Engineer: The target is an Enterococcus response regulator transcription factor, or possibly one domain of it: MRTEKILVVDDDAAVRRLIWKALQSTGILIYQSESIEKTKDIVSRVTFDLFILDDNLERDSDGYYLVQMIREKYPLVPIIFFSSKKEEEDIIAALEMGVDSYITKPFSLNVFKAQVIASLNRARMIRKQLNV

The starting antibody Fv, with heavy (HC) and light (LC) chains each numbered sequentially, is: VH: EVQLVQSGAEVKKPGESLKISCKGSGYLFIAFPMHWVRQAPGQRLEWMGSITTLNGVTAYNQKFKDRFVFSLDTSVSTAYLQISSLKAEDTAVYYCARANPGSLAYWGQGTTVTVSS VL: DIQMTQSPSSVSASVGDRVTITCSASQGIRGRLNWYQQKPGKAPKLLIYHARYLQSGVPSRFSGSGSGTDFTLTISSLQPEDFATYYCQYLSLSSSTFGGGTKLEIK

This is the structural model for those sequences.
Amino acid sequence: MRTEKILVVDDDAAVRRLIWKALQSTGILIYQSESIEKTKDIVSRVTFDLFILDDNLERDSDGYYLVQMIREKYPLVPIIFFSSKKEEEDIIAALEMGVDSYITKPFSLNVFKAQVIASLNRARMIRKQLNV
Amino acid sequence: EVQLVQSGAEVKKPGESLKISCKGSGYLFIAFPMHWVRQAPGQRLEWMGSITTLNGVTAYNQKFKDRFVFSLDTSVSTAYLQISSLKAEDTAVYYCARANPGSLAYWGQGTTVTVSS
Amino acid sequence: DIQMTQSPSSVSASVGDRVTITCSASQGIRGRLNWYQQKPGKAPKLLIYHARYLQSGVPSRFSGSGSGTDFTLTISSLQPEDFATYYCQYLSLSSSTFGGGTKLEIK
Repeated sequence: MRTEKILVVDDDAAVRRLIWKALQSTGILIYQSESIEKTKDIVSRVTFDLFILDDNLERDSDGYYLVQMIREKYPLVPIIFFSSKKEEEDIIAALEMGVDSYITKPFSLNVFKAQVIASLNRARMIRKQLNV
Repeated sequence: EVQLVQSGAEVKKPGESLKISCKGSGYLFIAFPMHWVRQAPGQRLEWMGSITTLNGVTAYNQKFKDRFVFSLDTSVSTAYLQISSLKAEDTAVYYCARANPGSLAYWGQGTTVTVSS
Repeated sequence: DIQMTQSPSSVSASVGDRVTITCSASQGIRGRLNWYQQKPGKAPKLLIYHARYLQSGVPSRFSGSGSGTDFTLTISSLQPEDFATYYCQYLSLSSSTFGGGTKLEIK
């Protein structure tokens, strides 16, 4: 069983460190990125099992660009958005753009960790059933 | 590379039926919904609807709910559009398109259907 | 139902010109707007998705802008291969509407 890898994309280093710390006990390798360009570089060289994205990076809604780029290469890999936007239309738009889960800030670390683990478990089952 | 290859042109008479195929290759077929788009001669693009390739769930434009049926054969990575009781106004080019989330990123070459008496 | 009003219906321009095409939605669509190019006898080609993002392989002279109800496609310096019909599209999980198209012709 190979070590699973998660990419966390957020321009806020404190948020990235918090997520890293919450997931440290899982044995999963946590990669971090602060920008679209760094994300493109990392994704071109490393295969990931789950993505955790903020919807705002350099510009508002930059997360949608990343979702499209990721989905072209990773059609089945879970994408978790977390965002301060709480409006129904924002949540619907993200889900329509291919995000699997949407978590509003502020959030519970324990709930977040459980959601990440559940998403990984589901993705493993799908890959096994499809022989991929 | 992602490719969508559609079945060839059809010439039909009113009242007949046809079934257009759209075979996807170069990607995991069940991971991306298939959309159908119609374009009558000299007219705009017209969204007909979509089918989720994972589970066969459809969404139809209200205009096309009656005589137009989307279906799949995932064992051969193929989506189908069936048109029954053909009318002259069904004369058009019919496209399949693979959806990336939020967009129609890849298109078939189109199937020209001519319905004339 | 969301209606998409595209203008102008046609435009005549020369190579090197800057061209702007607009698309208006009957209600707010939160950037669920795509732009396509179609040449005669060919399938449409995706240019711009989610109002402003350039599809892979599309030249940087194409750009999109707008939010809410009003959207713009801009070609910064027109090339011979850009003479085509352009469509905007609203797309959600359960419905979609194309604009009427803009035919871009050589002057």

Analyst: All structures and binding effects here are computed predictions, not measurements.

Engineer: HC N100 hydrogen-bonds to target E72. HC P101 lies against target R71, M97 and G98, its backbone hydrogen-bonding to Q68. I need a binder at least as good as the starting design. Does HC N100S/P101E clear that bar?

Analyst: No, it is predicted to fall short, with no reliable binding arrangement. Serine may be too short to reach E72, and glutamate puts charge where a rigid, nonpolar ring sat. Either could be responsible.

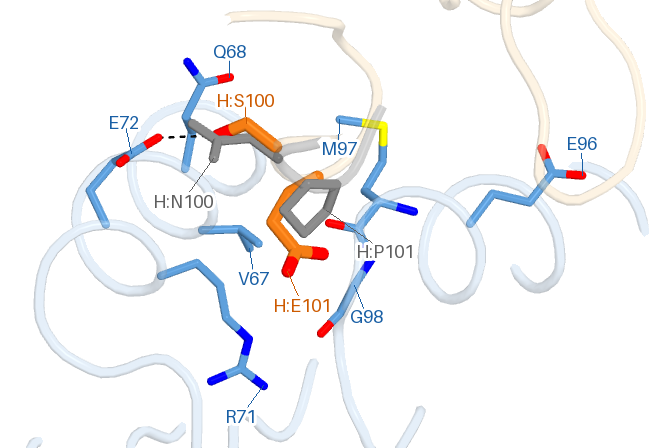
HC N100S/P101E near target Q68, R71, E72 and M97, with old side chains gray, new ones orange and target residues blue. Each close-up shows one of several predicted models, with close polar atoms joined by dashes; only those that persist from model to model count as bonds in the text.

Engineer: HC G102 only grazes target E96 and M97. Does G102A loosen the hold?

Analyst: No, the predicted hold is about the same. Alanine rests on M97 and HC S103 gains a hydrogen bond to target Q68, but these apparently add little. The starting design remains the current lead.

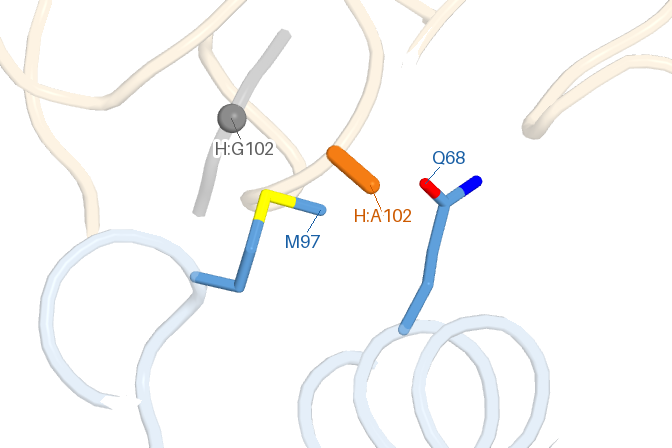
HC G102A beside target Q68 and M97.

Engineer: HC L28 touches target L76, and HC R98 forms a salt bridge with target E72. Any binding benefit from L28F/R98S?

Analyst: None. It's a large predicted liability, and the complex becomes uncertain. Losing the charge pair is a plausible cause, though the bulkier phenylalanine could also contribute.

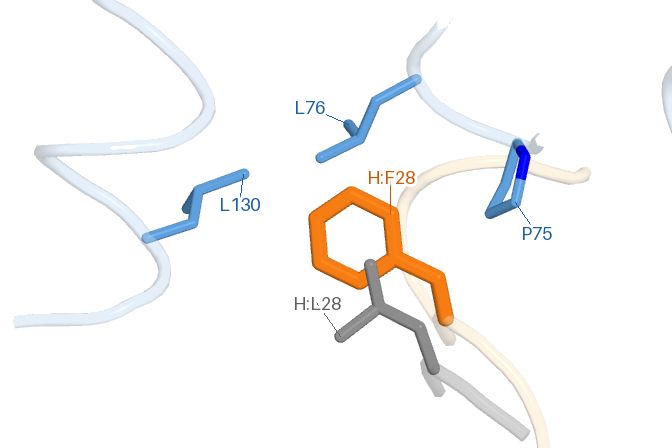
HC L28F near target P75, L76 and L130.

Engineer: LC Y49, in the framework, sits against target Q68. Is the Y49L variant predicted to bind more strongly?

Analyst: No, it appears comparable and is not kept. Leucine still covers Q68, and HC F32 picks up target R71. The tyrosine's ring and hydroxyl seem dispensable.

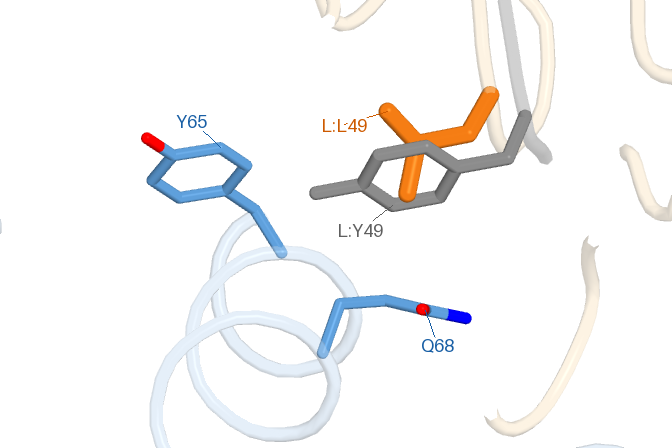
LC Y49L beside target Y65 and Q68.

Engineer: HC A31 rests on target P75. Does A31G at least match the current lead?

Analyst: Yes, it is predicted to surpass it and becomes the current lead. Glycine hardly touches P75, while HC F32 gains contact with target R71. Dropping the methyl may let the loop settle, but that contact also appears with LC Y49L, so it does not fully explain the gain.

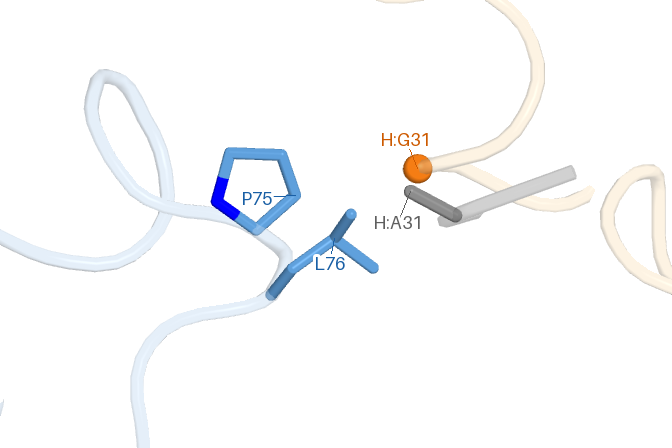
HC A31G near target P75 and L76.

Engineer: In the current lead, LC R30 lies against target E89, and LC Y53 hydrogen-bonds to the backbone of target S61. Does R30E/Y53F weaken the hold?

Analyst: No, the computed hold is essentially unaffected, and the lead stands. Glutamate still touches E89 despite their like charges, phenylalanine leans on target Y65, and LC R52 gains a salt bridge with target D62. The replacements may each be harmless, or may cancel out.

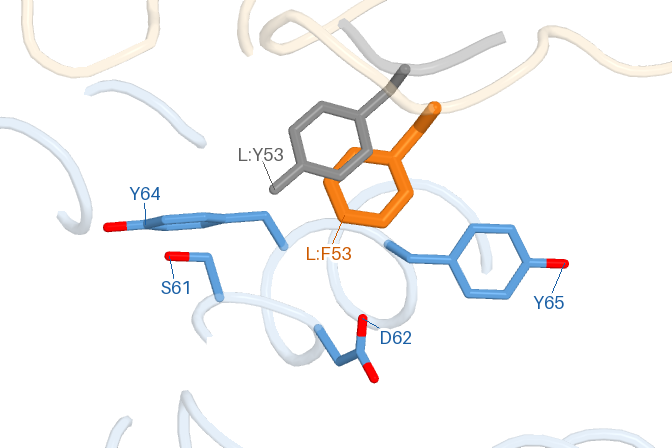
LC Y53F among target S61, D62, Y64 and Y65.

Engineer: LC L93 contacts target E96. Is there any benefit from L93T?

Analyst: No predicted benefit and no harm, so leucine stays. Threonine still meets E96, although LC R32 stops packing against that residue. Position 93 apparently does not need a large hydrophobic side chain.

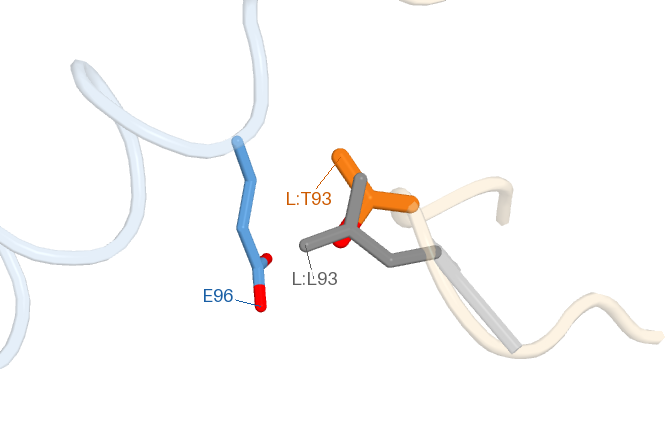
LC L93T beside target E96.

Engineer: HC F32 lies across target R71, E72 and P75, and HC R98 pairs with E72. Is F32L/R98N predicted to bind more strongly?

Analyst: No, it appears to bind far more weakly, with no dependable placement on the target. Both a flat aromatic surface and a positive charge disappear around E72, and this variant cannot separate their effects.

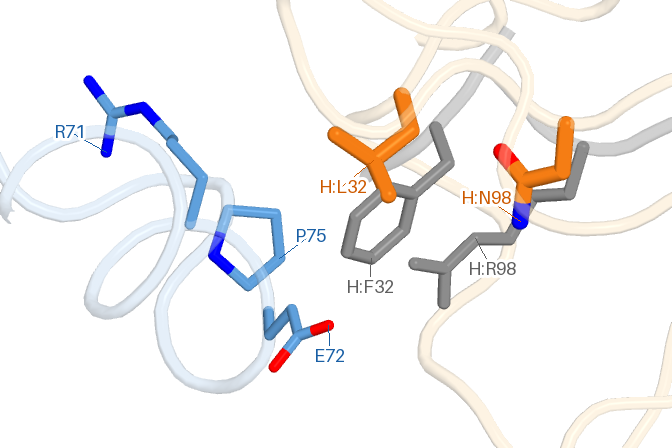
HC F32L/R98N near target R71, E72 and P75.

Engineer: HC L54 nestles against target L130. Does L54N keep up with the current lead?

Analyst: No, the prediction puts it far behind. Asparagine makes no lasting contact, HC L28 loses target P75, and HC F32 loses target R71. The LC R52 bridge to target D62 appears but does not compensate. The leucine pairing probably anchors this edge, which a polar amide does poorly.

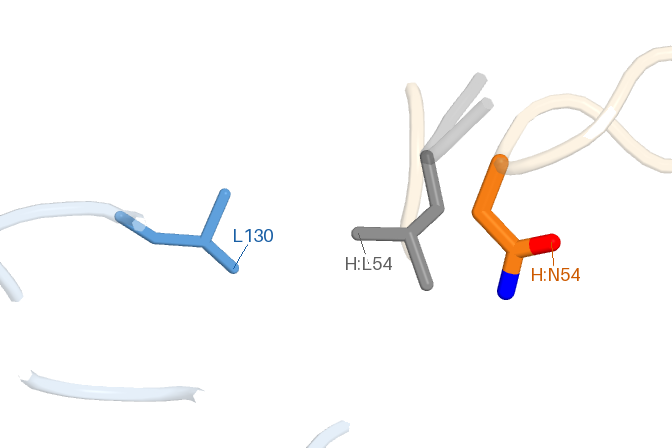
HC L54N near target L130.

Engineer: Take HC R98 alone, with its salt bridge to target E72. Does R98N reduce the hold?

Analyst: Yes, the predicted hold drops sharply, and no convincing complex emerges. Short, neutral asparagine presumably cannot replace arginine's reach and charge. This replacement alone suffices to explain the F32L/R98N result, leaving the effect of F32L unknown.

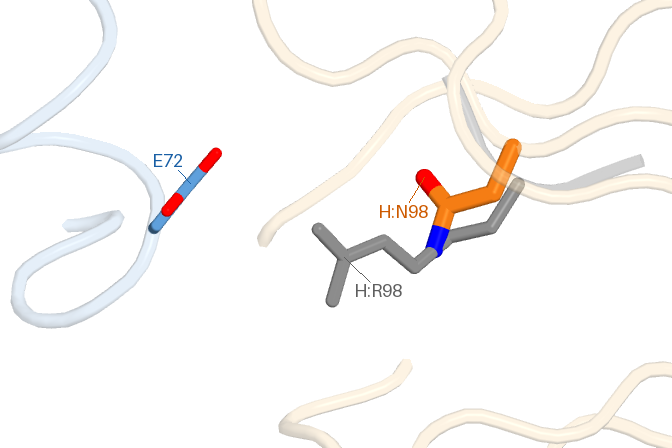
HC R98N near target E72.

Engineer: LC R52 only brushes target D60 and S61 in the current lead. Any gain from R52K?

Analyst: Neither gain nor harm is predicted, so arginine stays. Lysine keeps the charge but finds no stable partner. Since the bridge to target D62 comes and goes between variants, this position is probably peripheral.

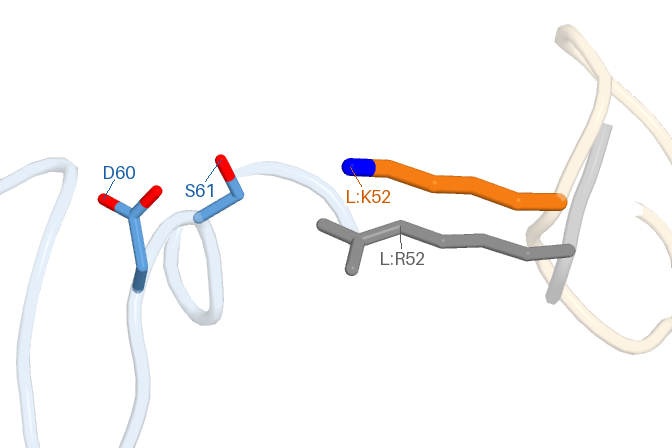
LC R52K near target D60 and S61.

Engineer: What about histidine in place of HC R98, the partner of target E72? Is R98H expected to bind more strongly?

Analyst: No, it appears weaker, though the loss is smaller than with asparagine. Histidine, shorter and mostly uncharged, makes no consistent contact. LC R32 shifts from target E96 toward E89 and A93, and LC R52 bridges to target D62, but these apparently cannot replace the E72 pairing.

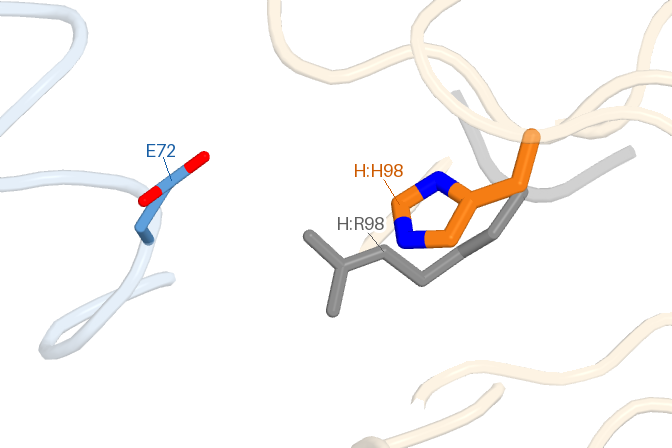
HC R98H near target E72.

Engineer: HC L28 touches target P75 and L76, while HC T53 has no regular contact. Does L28I/T53A measure up to the current lead?

Analyst: No, it is predicted to fall short. Isoleucine keeps P75 but loses L76, alanine stays out of contact, and LC Y53 loses its hydrogen bond to target S61. Isoleucine's branching may fit less well, or T53A may disturb the loop carrying HC L54.

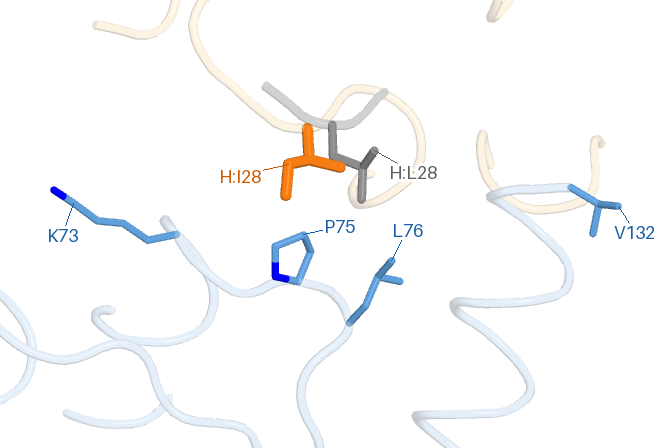
HC L28I near target K73, P75, L76 and V132.

Engineer: HC S103 has no persistent contact, and LC Y53 hydrogen-bonds to the backbone of target S61. Does HC S103I/LC Y53F weaken the hold?

Analyst: No, the predicted hold becomes much firmer, making this the current lead. Isoleucine packs against target Q68, and phenylalanine against target Y64 and Y65. LC R32 gains target A93 and LC R52 bridges to target D62, while HC L28 loses target P75. Added nonpolar packing is the likely reason. Y53F brings no net gain alongside R30E, which hints at S103I, but neither is tested alone.

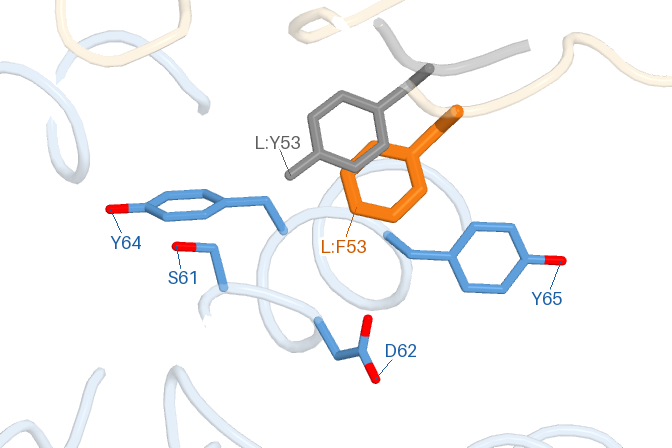
LC Y53F among target S61, D62, Y64 and Y65.

Engineer: LC G31 has no steady partner on the target. Any binding benefit from G31I?

Analyst: Yes, a predicted benefit, and it is carried forward. Isoleucine reaches target Y64 and M97, and HC F32 gains contact with target E72. The new side chain probably fills space over a hydrophobic patch that glycine leaves uncovered.

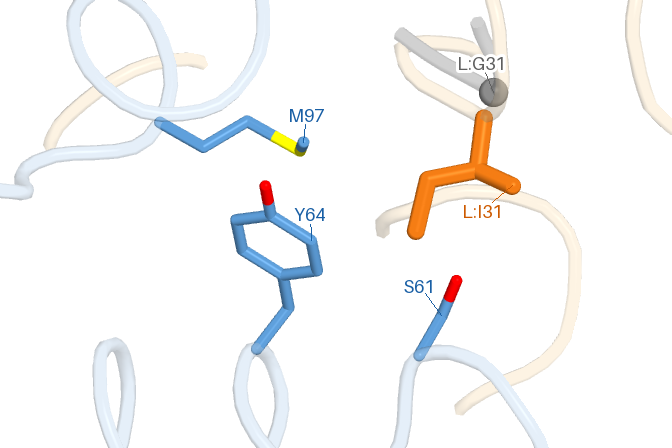
LC G31I near target S61, Y64 and M97.

Engineer: Which design is best overall?

Analyst: The one combining HC A31G/S103I with LC G31I/Y53F. It is predicted to bind far better than the start, with a confidently modelled interface: VH: EVQLVQSGAEVKKPGESLKISCKGSGYLFIGFPMHWVRQAPGQRLEWMGSITTLNGVTAYNQKFKDRFVFSLDTSVSTAYLQISSLKAEDTAVYYCARANPGILAYWGQGTTVTVSS VL: DIQMTQSPSSVSASVGDRVTITCSASQGIRIRLNWYQQKPGKAPKLLIYHARFLQSGVPSRFSGSGSGTDFTLTISSLQPEDFATYYCQYLSLSSSTFGGGTKLEIK

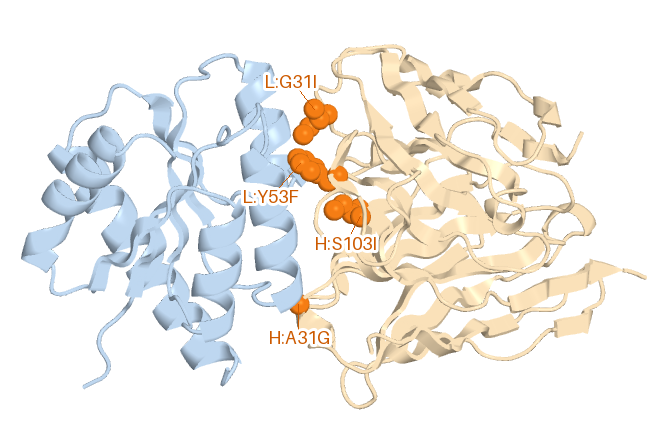
The whole final complex, with the target pale blue, the binder pale orange and side chains that differ from the start as orange spheres.

Engineer: What does this target want from a binder?

Analyst: The predictions favor a long, positive side chain at HC 98 facing target E72, and a hydrophobic leucine at HC 54 against target L130. They also favor nonpolar coverage of target Y64, Y65, Q68 and M97, supplied by LC I31 and, as a pair, LC F53 and HC I103. At HC 31, glycine is preferred to alanine.

HC N100 and Y106 hydrogen-bond to target E72, and HC P101 and F32 pack nearby, though their individual contributions are not isolated. LC R30 and R32 face the target's acidic E87, E89, D90 and E96, but the R30E/Y53F result suggests that R30 is not essential. LC 49, 52 and 93 and HC 102 tolerate the replacements tried.

The predictions argue against shorter, neutral residues at HC 98, a polar amide at HC 54, and the HC pairs N100S/P101E and L28I/T53A.